The target is an HTH luxR-type domain-containing protein from Ralstonia.

Target sequence: MLAERSPLAQLQERLAPHESRVLHLLLTEAAEKQIAEQLGLAISTTHSYITNVYRKFGVRGRAGLMSLWLKEMQNR

Starting antibody Fv, with VH and VL each numbered sequentially: VH: QVQLQETGGGLVQPGGSMKISCVTSGFTFSDYWMSWVRQSPGKGLEWVAEINTQLSYGTTYYAPSVKGRFTVSRDDSQNMVYLQMNNLRAEDTGIYYCAQIDSGIWAMDYWGQGTTVTVSS VL: DIVLTQTPLTLPVSPGQRATISCRASQSLDDGDYNYFNWYQQKPGQPPKLLVHAITNLASGVPARFSGSGSGTDFTLTIHPVEPEDFATYYCQQMSDFTVTFGGGTKLEIK

Backbone model:
């Protein structure tokens, strides 16, 4: 049967590959333009991936996203 | 069909406490943010509190006017959301609605009928 | 915090006419990633009902005579033509990372 996984692990498994790369850069405070440059993506594509990451994590922006990692650290 | 029903309102003295509840049905409750919004004749609609899904750590957020006095919580096994209200003030009087927030559209998609809380001496 | 200011507070119109309701945000909602801006309709004795989400998108079952527009700090709900069932109070709303705020409401009344 499936092993128990943390909520953050479950949310991350729902990401497409490019969304996972975008997530890691969002957590570094990189600006949207910097993320696009680092991943070799158009700005509009990067924006769509950021939007999908926020939607899948149930947050409305970067501050909310980062707060989930703080909650994970508190549960350790 | 989606249904939300608030219960537990009534008359309470200033400084008192009250807990109100919202029973939900017709949707996968665990997938949705839940919110409390109140309404009074002098203030219109005022957001009170919201609670994220358990997969997002059930993170809670509060309006400044209630922070430290109110606690929102959820029980996904019973499809319920709660609002514990402590140290109540006259300005907390109003109709309290629960609402479903759909993260696909970021709006309060469905609302209950409301329960009335009256804080009066 | 983001304050939403609706104008007018009361809007008298006749059926068949155009109604325009404005909502101004205290700071630009274009900042950050997304336009989390909504409109709600409320009739007496009823809870609010979602009318428009994401500035321009009509909720299910909302007739095409309603339209939303705007950007930055200035947002508008337009009803044309106004029908008898449209007389109600309308609220704008924004959702930020950690807070939600509503406008003060605009009551659409028969002229």
């Amino acid at each position: 049967m499936l092993a128990e996984r943390s909520p953050l692990a479950q949310l991350q498994e729902r990401l497409a590959p490019h969304e996972s790369r975008v997530l890691h850069l969002l957590l570094t405070e990189a600006a949207e333009k910097q993320i696009a440059e680092q991943l070799g993506l158009a700005i509009s594509t990067t924006h769509s991936y950021i939007t999908n990451v926020y939607r899948k994590f149930g947050v409305r922006g970067r501050a909310g996203l980062m707060s989930l990692w703080l909650k994970e650290m508190q549960n350790r | 069909q989606v249904q939300l029903q608030e219960t537990g309102g009534g008359l309470v003295q200033p400084g008192g406490s009250m807990k109100i509840s919202c029973v939900t049905s017709g949707f996968t409750f665990s997938d949705y943010w839940m919110s409390w919004v109140r309404q009074s004749p002098g203030k219109g609609l005022e957001w009170v509190a919201e609670i994220n899904t358990q997969l997002s750590y059930g993170t809670t957020y509060y309006a400044p006017s209630v922070k430290g006095r109110f606690t929102v919580s959820r029980d996904d096994s019973q499809n319920m959301v709660y609002l514990q209200m402590n140290n109540l003030r006259a300005e907390d009087t109003g109709i309290y609605y629960c609402a479903q927030i759909d993260s696909g559209i970021w709006a309060m998609d469905y609302w209950g009928q409301g329960t009335t809380v009256t804080v009066s001496s | 915090d983001i304050v939403l200011t609706q104008t007018p507070l009361t809007l008298p119109v006749s059926p068949g006419q155009r109604a325009t309701i404005s909502c101004r945000a205290s700071q630009s909602l274009d900042d950050g990633d997304y336009n989390y801006f909504n409109w709600y309709q409320q009739k007496p004795g009823q809870p609010p009902k979602l009318l428009v989400h994401a500035i321009t998108n009509l909720a299910s079952g909302v007739p095409a005579r309603f339209s939303g527009s705007g950007s930055g700090t200035d947002f508008t709900l337009t009803i044309h033509p106004v029908e008898p069932e449209d007389f109600a109070t309308y609220y704008c709303q924004q959702m930020s990372d950690f807070t939600v705020t509503f406008g003060g409401g605009t009551k659409l009344e028969i002229k």

None of these binders was made or assayed, so every structure and binding effect is a prediction.

## Step 1: VH Y57D/G104Y

Problem: What happens when VH Y57D/G104Y puts an acid in CDR-H2 and a ring in CDR-H3?

Solution: The pair is predicted to impair binding. Neither design can be placed reliably on the target, so contacts offer no explanation. The starting design remains the incumbent, our best so far.

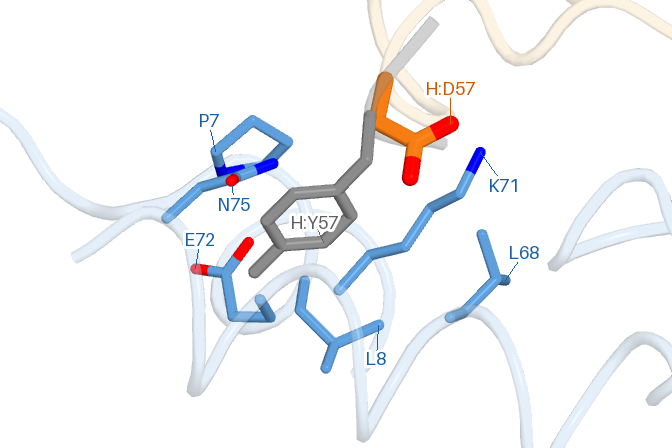
VH Y57D near target Pro7, Lys71 and Glu72, with the old side chain gray, the new one orange and target residues blue. The close-ups each come from a single predicted structure, whose polar contacts are dashed; a bond that most other predictions lack is treated as absent in the text.

## Step 2: VH Y57I and VL S96D

Problem: How does VH Y57I fare alongside VL S96D?

Solution: Predicted binding is about the same. A pose emerges in which VH Ile57 grazes target Pro7 and the VL Asp96 backbone hydrogen-bonds to target Arg60, but neither change is kept.

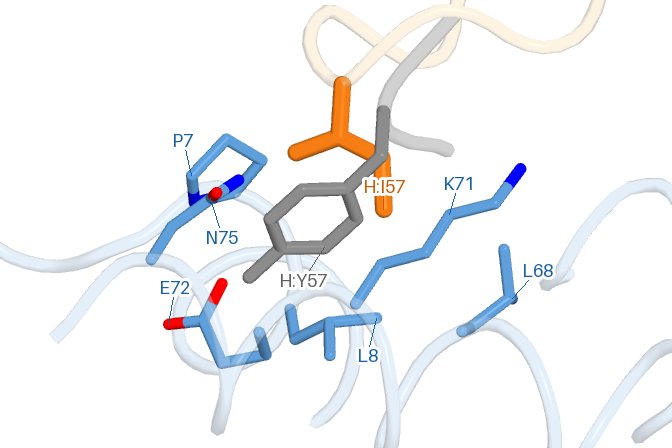
VH Y57I near target Pro7, Leu8 and Leu68.

## Step 3: VL D97T

Problem: What if VL D97T removes a negative charge from CDR-L3?

Solution: This is predicted to impair binding. With no dependable pose before or after, the cause is unclear, and the incumbent stays.

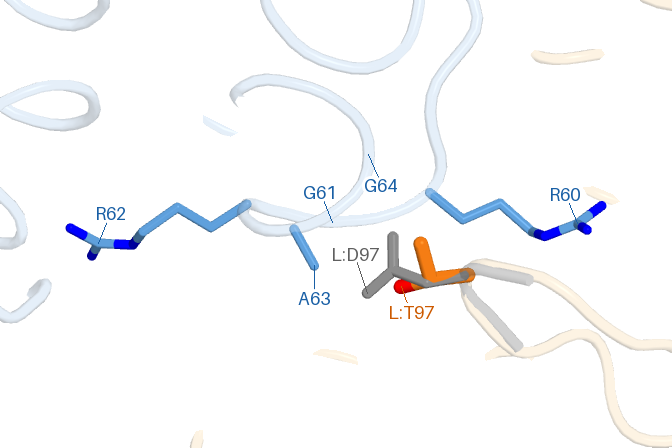
VL D97T beside target Arg60 through Gly64.

## Step 4: VH W33L/G104E

Problem: VH W33L/G104E shrinks a CDR-H1 side chain and adds an acid to CDR-H3. What would you expect?

Solution: The pair is predicted to improve binding greatly, giving a new incumbent. In a now well-defined pose, VH Leu33 rests against target Gly58, while VH Glu104 brushes target Arg55. Leucine may fit this glycine-bearing loop better than bulky tryptophan, and glutamate may suit the nearby positive charge, but their effects cannot be separated.

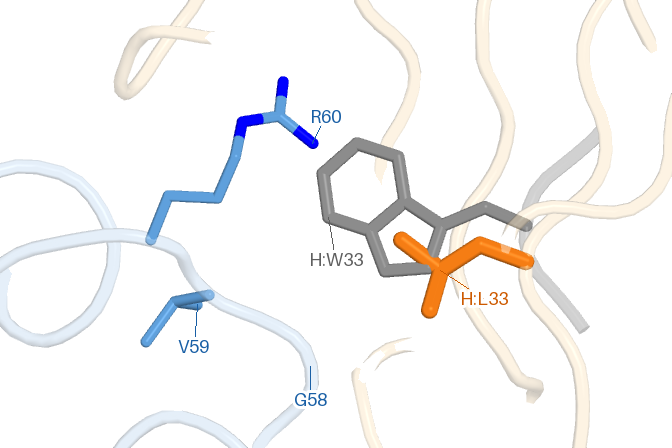
VH W33L beside target Gly58, Val59 and Arg60.

## Step 5: VH L33Y/L55I

Problem: What follows from replacing two leucines through VH L33Y/L55I?

Solution: Binding is predicted to be severely impaired. VH Leu33 lies against target Gly58 in the incumbent, and VH Leu55 against target Pro7, Gln10 and Leu11, whereas the variant has no reliable pose. The larger ring or the altered branching could spoil the fit.

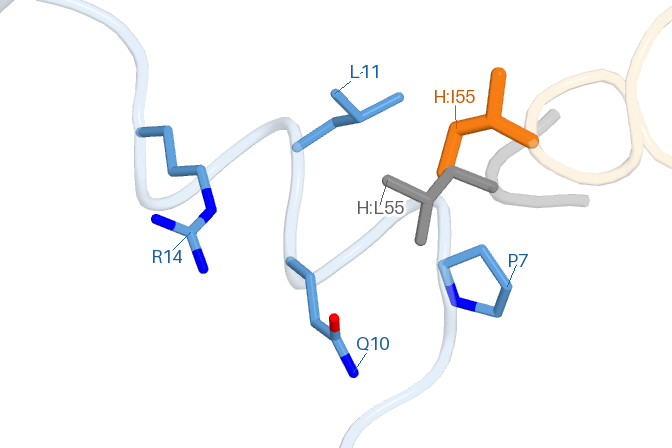
VH L55I near target Pro7, Gln10 and Leu11.

## Step 6: VH T59Q/W106Q

Problem: Suppose VH T59Q/W106Q introduces two glutamines. What then?

Solution: Predicted binding holds roughly level, and the incumbent stays. VH residue 59 moves its contact from target Lys71 to Leu68. VH Gln106 still meets target Arg60, but exchanges tryptophan's packing against target Gly58 and Val59 for a hydrogen bond to the Val59 backbone. VL gains hydrogen bonds while losing that of VL Tyr36, so gains and losses may cancel.

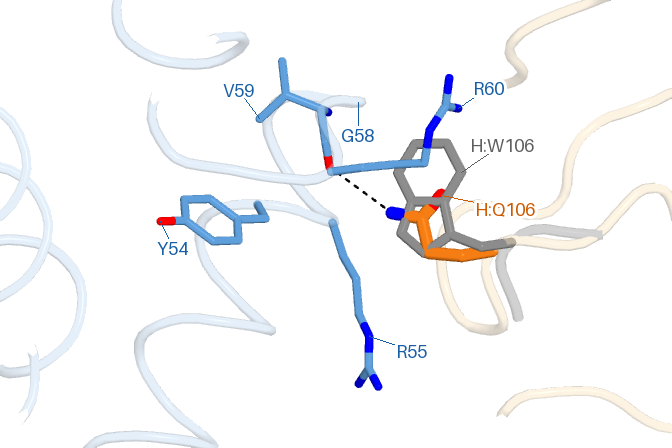
VH W106Q beside target Gly58, Val59 and Arg60.

## Step 7: VH N52Y/W106T

Problem: VH N52Y/W106T adds one aromatic side chain and removes another. What is the net effect?

Solution: The changes are predicted to impair binding sharply. VH Tyr52 meets target Val59 but loses asparagine's hydrogen bond to the target Gly58 backbone. VH Thr106 only skims target Thr51 and Arg60, where tryptophan covers target Gly58 through Arg60. The pose shifts, suggesting a disturbed hold on this loop.

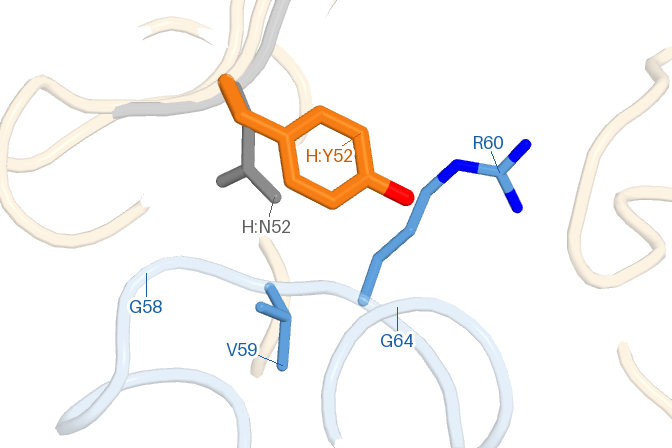
VH N52Y near target Gly58 and Val59, with the old binder laid onto the new pose.

## Step 8: VL D97E

Problem: What does one extra methylene do in VL D97E?

Solution: It is predicted to improve binding and joins the incumbent. Aspartate hydrogen-bonds to the backbone of target Gly61 and Gly64. Glutamate also bonds to that of target Arg62 and Ala63 and packs more broadly, although VL Tyr36 loses its bond to target Arg60. The longer reach probably seats the carboxylate among the exposed backbone NH groups at the start of a helix.

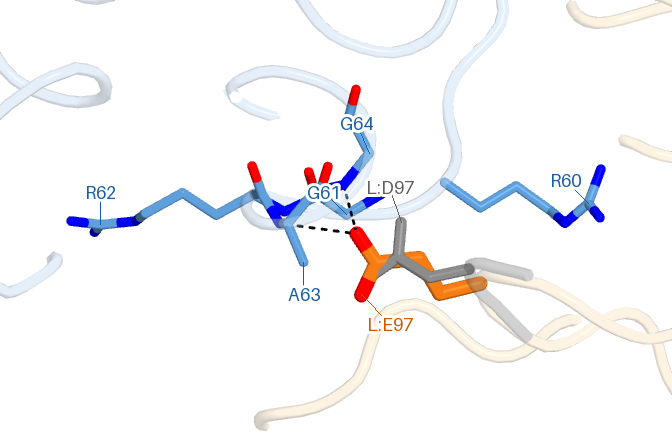
VL D97E beside target Arg60 through Gly64.

## Step 9: VL S96E/F98W

Problem: What about enlarging both neighbors with VL S96E/F98W?

Solution: The prediction is greatly impaired binding. VL residue 96 keeps its backbone bond to target Arg60, but the ring at VL 98 slides from target Ala63 and Gly64 to Gly64 and Ser67. VL Glu97 loses its bonds to target Arg62 and Ala63, and VH Ser103 its bond to target Arg55, perhaps through crowding.

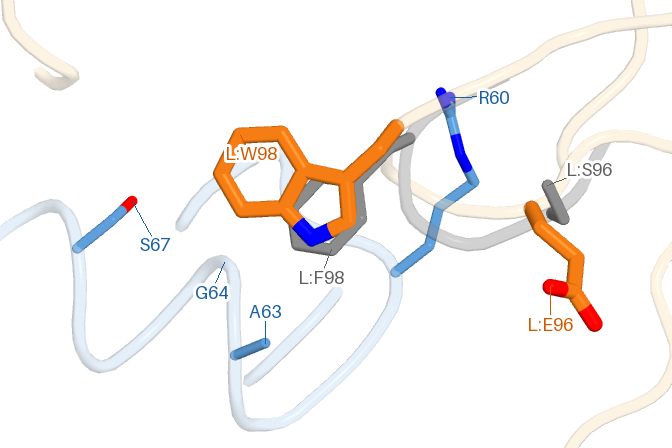
VL S96E/F98W near target Arg60, Ala63, Gly64 and Ser67.

## Step 10: VH L55T

Problem: How does the smaller, polar side chain of VH L55T perform?

Solution: Alone, it is predicted to impair binding markedly. Threonine keeps leucine's contact with target Leu11 but misses target Pro7 and Gln10. This helical surface seems to need leucine's nonpolar reach.

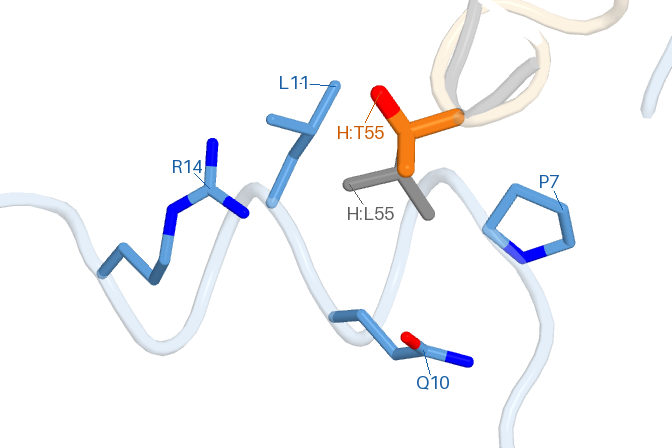
VH L55T near target Pro7, Gln10 and Leu11.

## Step 11: VH L33I and VL S96R

Problem: Where does VH L33I with VL S96R take us?

Solution: Together they are predicted to impair binding greatly. Both positions keep their contacts, with target Gly58 and Arg60 respectively. Elsewhere, packing is lost by VH Asn52 at target Gly58, VH Ser56 at target Leu68 and VL Met95 at target Arg60, so the cost may be indirect.

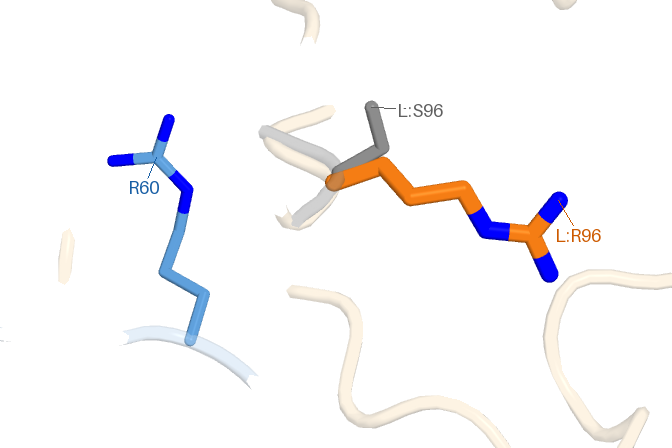
VL S96R beside target Arg60.

## Step 12: VH L55R/Y57H

Problem: What do arginine and histidine bring to CDR-H2 in VH L55R/Y57H?

Solution: Predicted binding is heavily impaired. VH Arg55 gives up leucine's packing and approaches target Arg14, where like charges probably repel. VH His57 keeps the hydrogen bond to target Glu72 but trades target Pro7 for Leu68, and VH Thr59 leaves target Lys71.

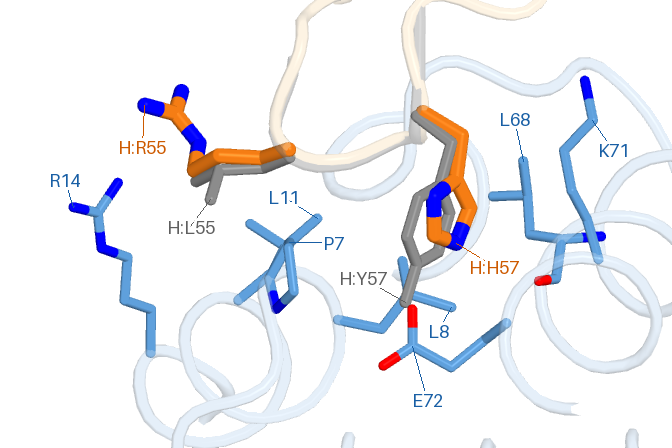
VH L55R/Y57H near target Pro7, Arg14, Leu68 and Glu72.

## Step 13: VH N52E and VL Y34S

Problem: What is your guess for VH N52E with VL Y34S?

Solution: The combination is predicted to impair binding severely, and no trustworthy pose remains. In the incumbent, VH Asn52 hydrogen-bonds to the backbone of target Phe57 and Gly58, while VL Tyr34 bonds to target Glu32 and lies against target His47, Ile50 and Tyr54. Disrupting either could be responsible.

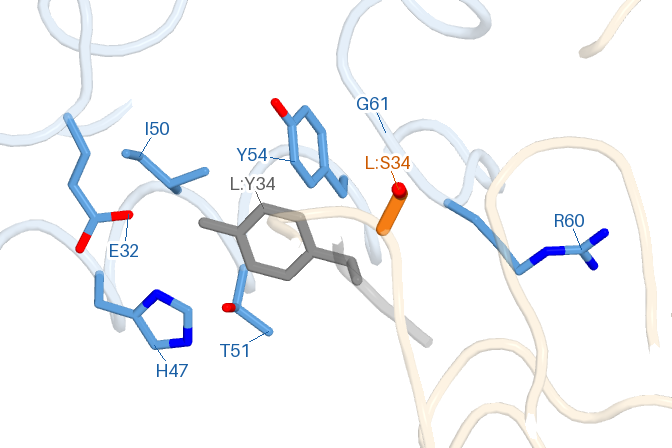
VL Y34S near target Glu32, His47, Ile50 and Tyr54.

## Step 14: VH S56L

Problem: What happens when VH S56L swaps a small polar side chain for a nonpolar one?

Solution: This change is predicted to impair binding greatly, leaving the pose uncertain. Serine touches target Leu68 and hydrogen-bonds to the target Phe57 backbone. Leucine lacks the hydroxyl and may be too large for the space.

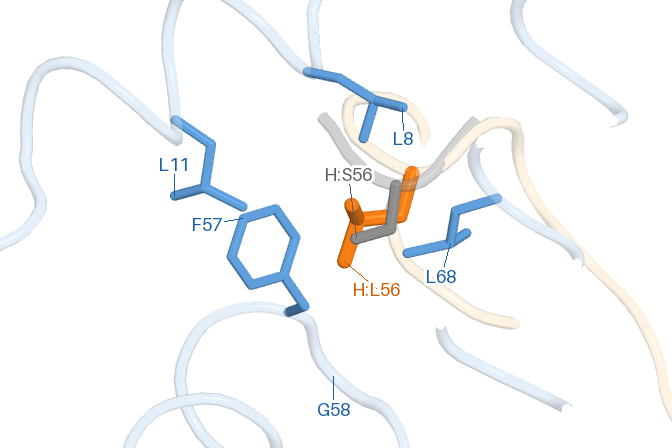
VH S56L near target Phe57, Gly58 and Leu68.

## Step 15: VH Y57L and VL D33Y

Problem: One chain loses a tyrosine and the other gains one. How do VH Y57L and VL D33Y add up?

Solution: They are predicted to improve binding, and both enter the incumbent. VH Leu57 keeps tyrosine's packing partners and adds target Leu68, with a backbone bond to target Lys71 replacing the bond to target Glu72. VL Tyr33 meets target His47, where aspartate has no stable contact. The added packing may outweigh losing VH Thr59's contact with target Lys71 and VH Glu104's salt bridge to target Arg55, though neither change can be credited alone.

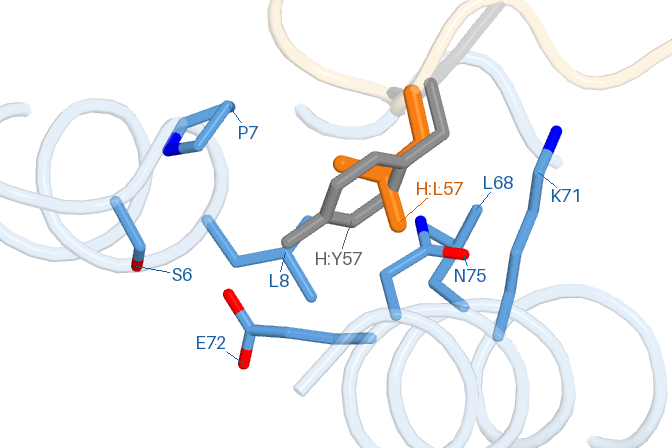
VH Y57L among target Pro7, Leu8, Leu68, Lys71 and Glu72.

## Step 16: VH L55F and VL T99Y

Problem: What do two added rings, VH L55F and VL T99Y, do?

Solution: They are predicted to impair binding, so the incumbent stays. VH Phe55 keeps target Gln10 and Leu11 but trades target Pro7 for Arg14, and VH Leu57 loses target Leu68. VL residue 99 only grazes target Arg60 either way. The phenyl ring may displace CDR-H2, although it is not tried alone.

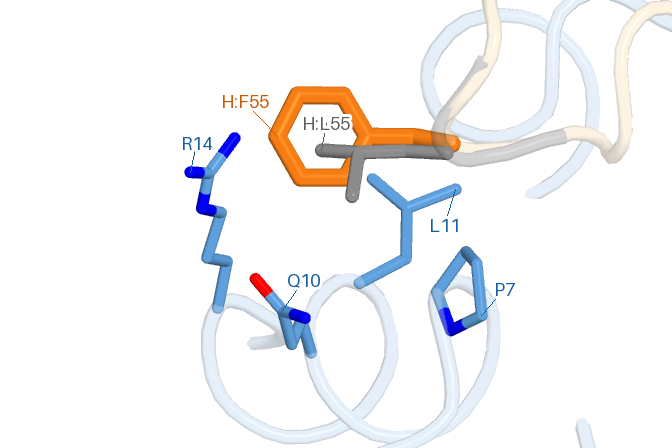
VH L55F near target Pro7, Gln10, Leu11 and Arg14.

## What the target wants

The best design comes from step 15. It carries VH W33L/Y57L/G104E and VL D33Y/D97E, and is predicted to bind far better than the start.

Final design: VH: QVQLQETGGGLVQPGGSMKISCVTSGFTFSDYLMSWVRQSPGKGLEWVAEINTQLSLGTTYYAPSVKGRFTVSRDDSQNMVYLQMNNLRAEDTGIYYCAQIDSEIWAMDYWGQGTTVTVSS VL: DIVLTQTPLTLPVSPGQRATISCRASQSLDDGYYNYFNWYQQKPGQPPKLLVHAITNLASGVPARFSGSGSGTDFTLTIHPVEPEDFATYYCQQMSEFTVTFGGGTKLEIK

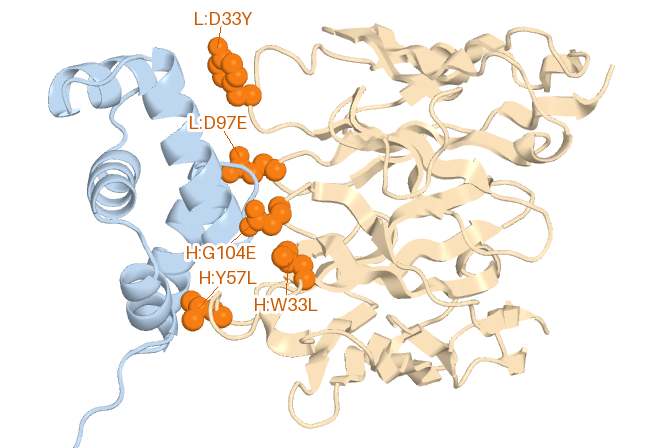
The final complex, with the target pale blue, the binder pale orange and side chains that differ from the start as orange spheres.

The predictions favor a close fit around target Gly58 through Arg60. VH Leu33, VH Trp106, VL Tyr34 and VL Met95 supply packing, VH Glu50 forms a salt bridge with target Arg60, and the small, polar VH Asn52 and Ser56 bond to the backbone around target Phe57. At the adjoining helix start, they favor glutamate's reach at VL 97, flanked by VL Ser96 and Phe98.

On the target's helices, they favor leucine at VH 55 against target Pro7, Gln10 and Leu11, along with the pairing of VH Leu57 at target Leu68 and VL Tyr33 at target His47.

They argue most directly against threonine at VH 55 and leucine at VH 56. Paired changes also caution against positive charge near target Arg14, aromatic rings at VH 33, and larger side chains at VH 52 or on either side of VL Glu97.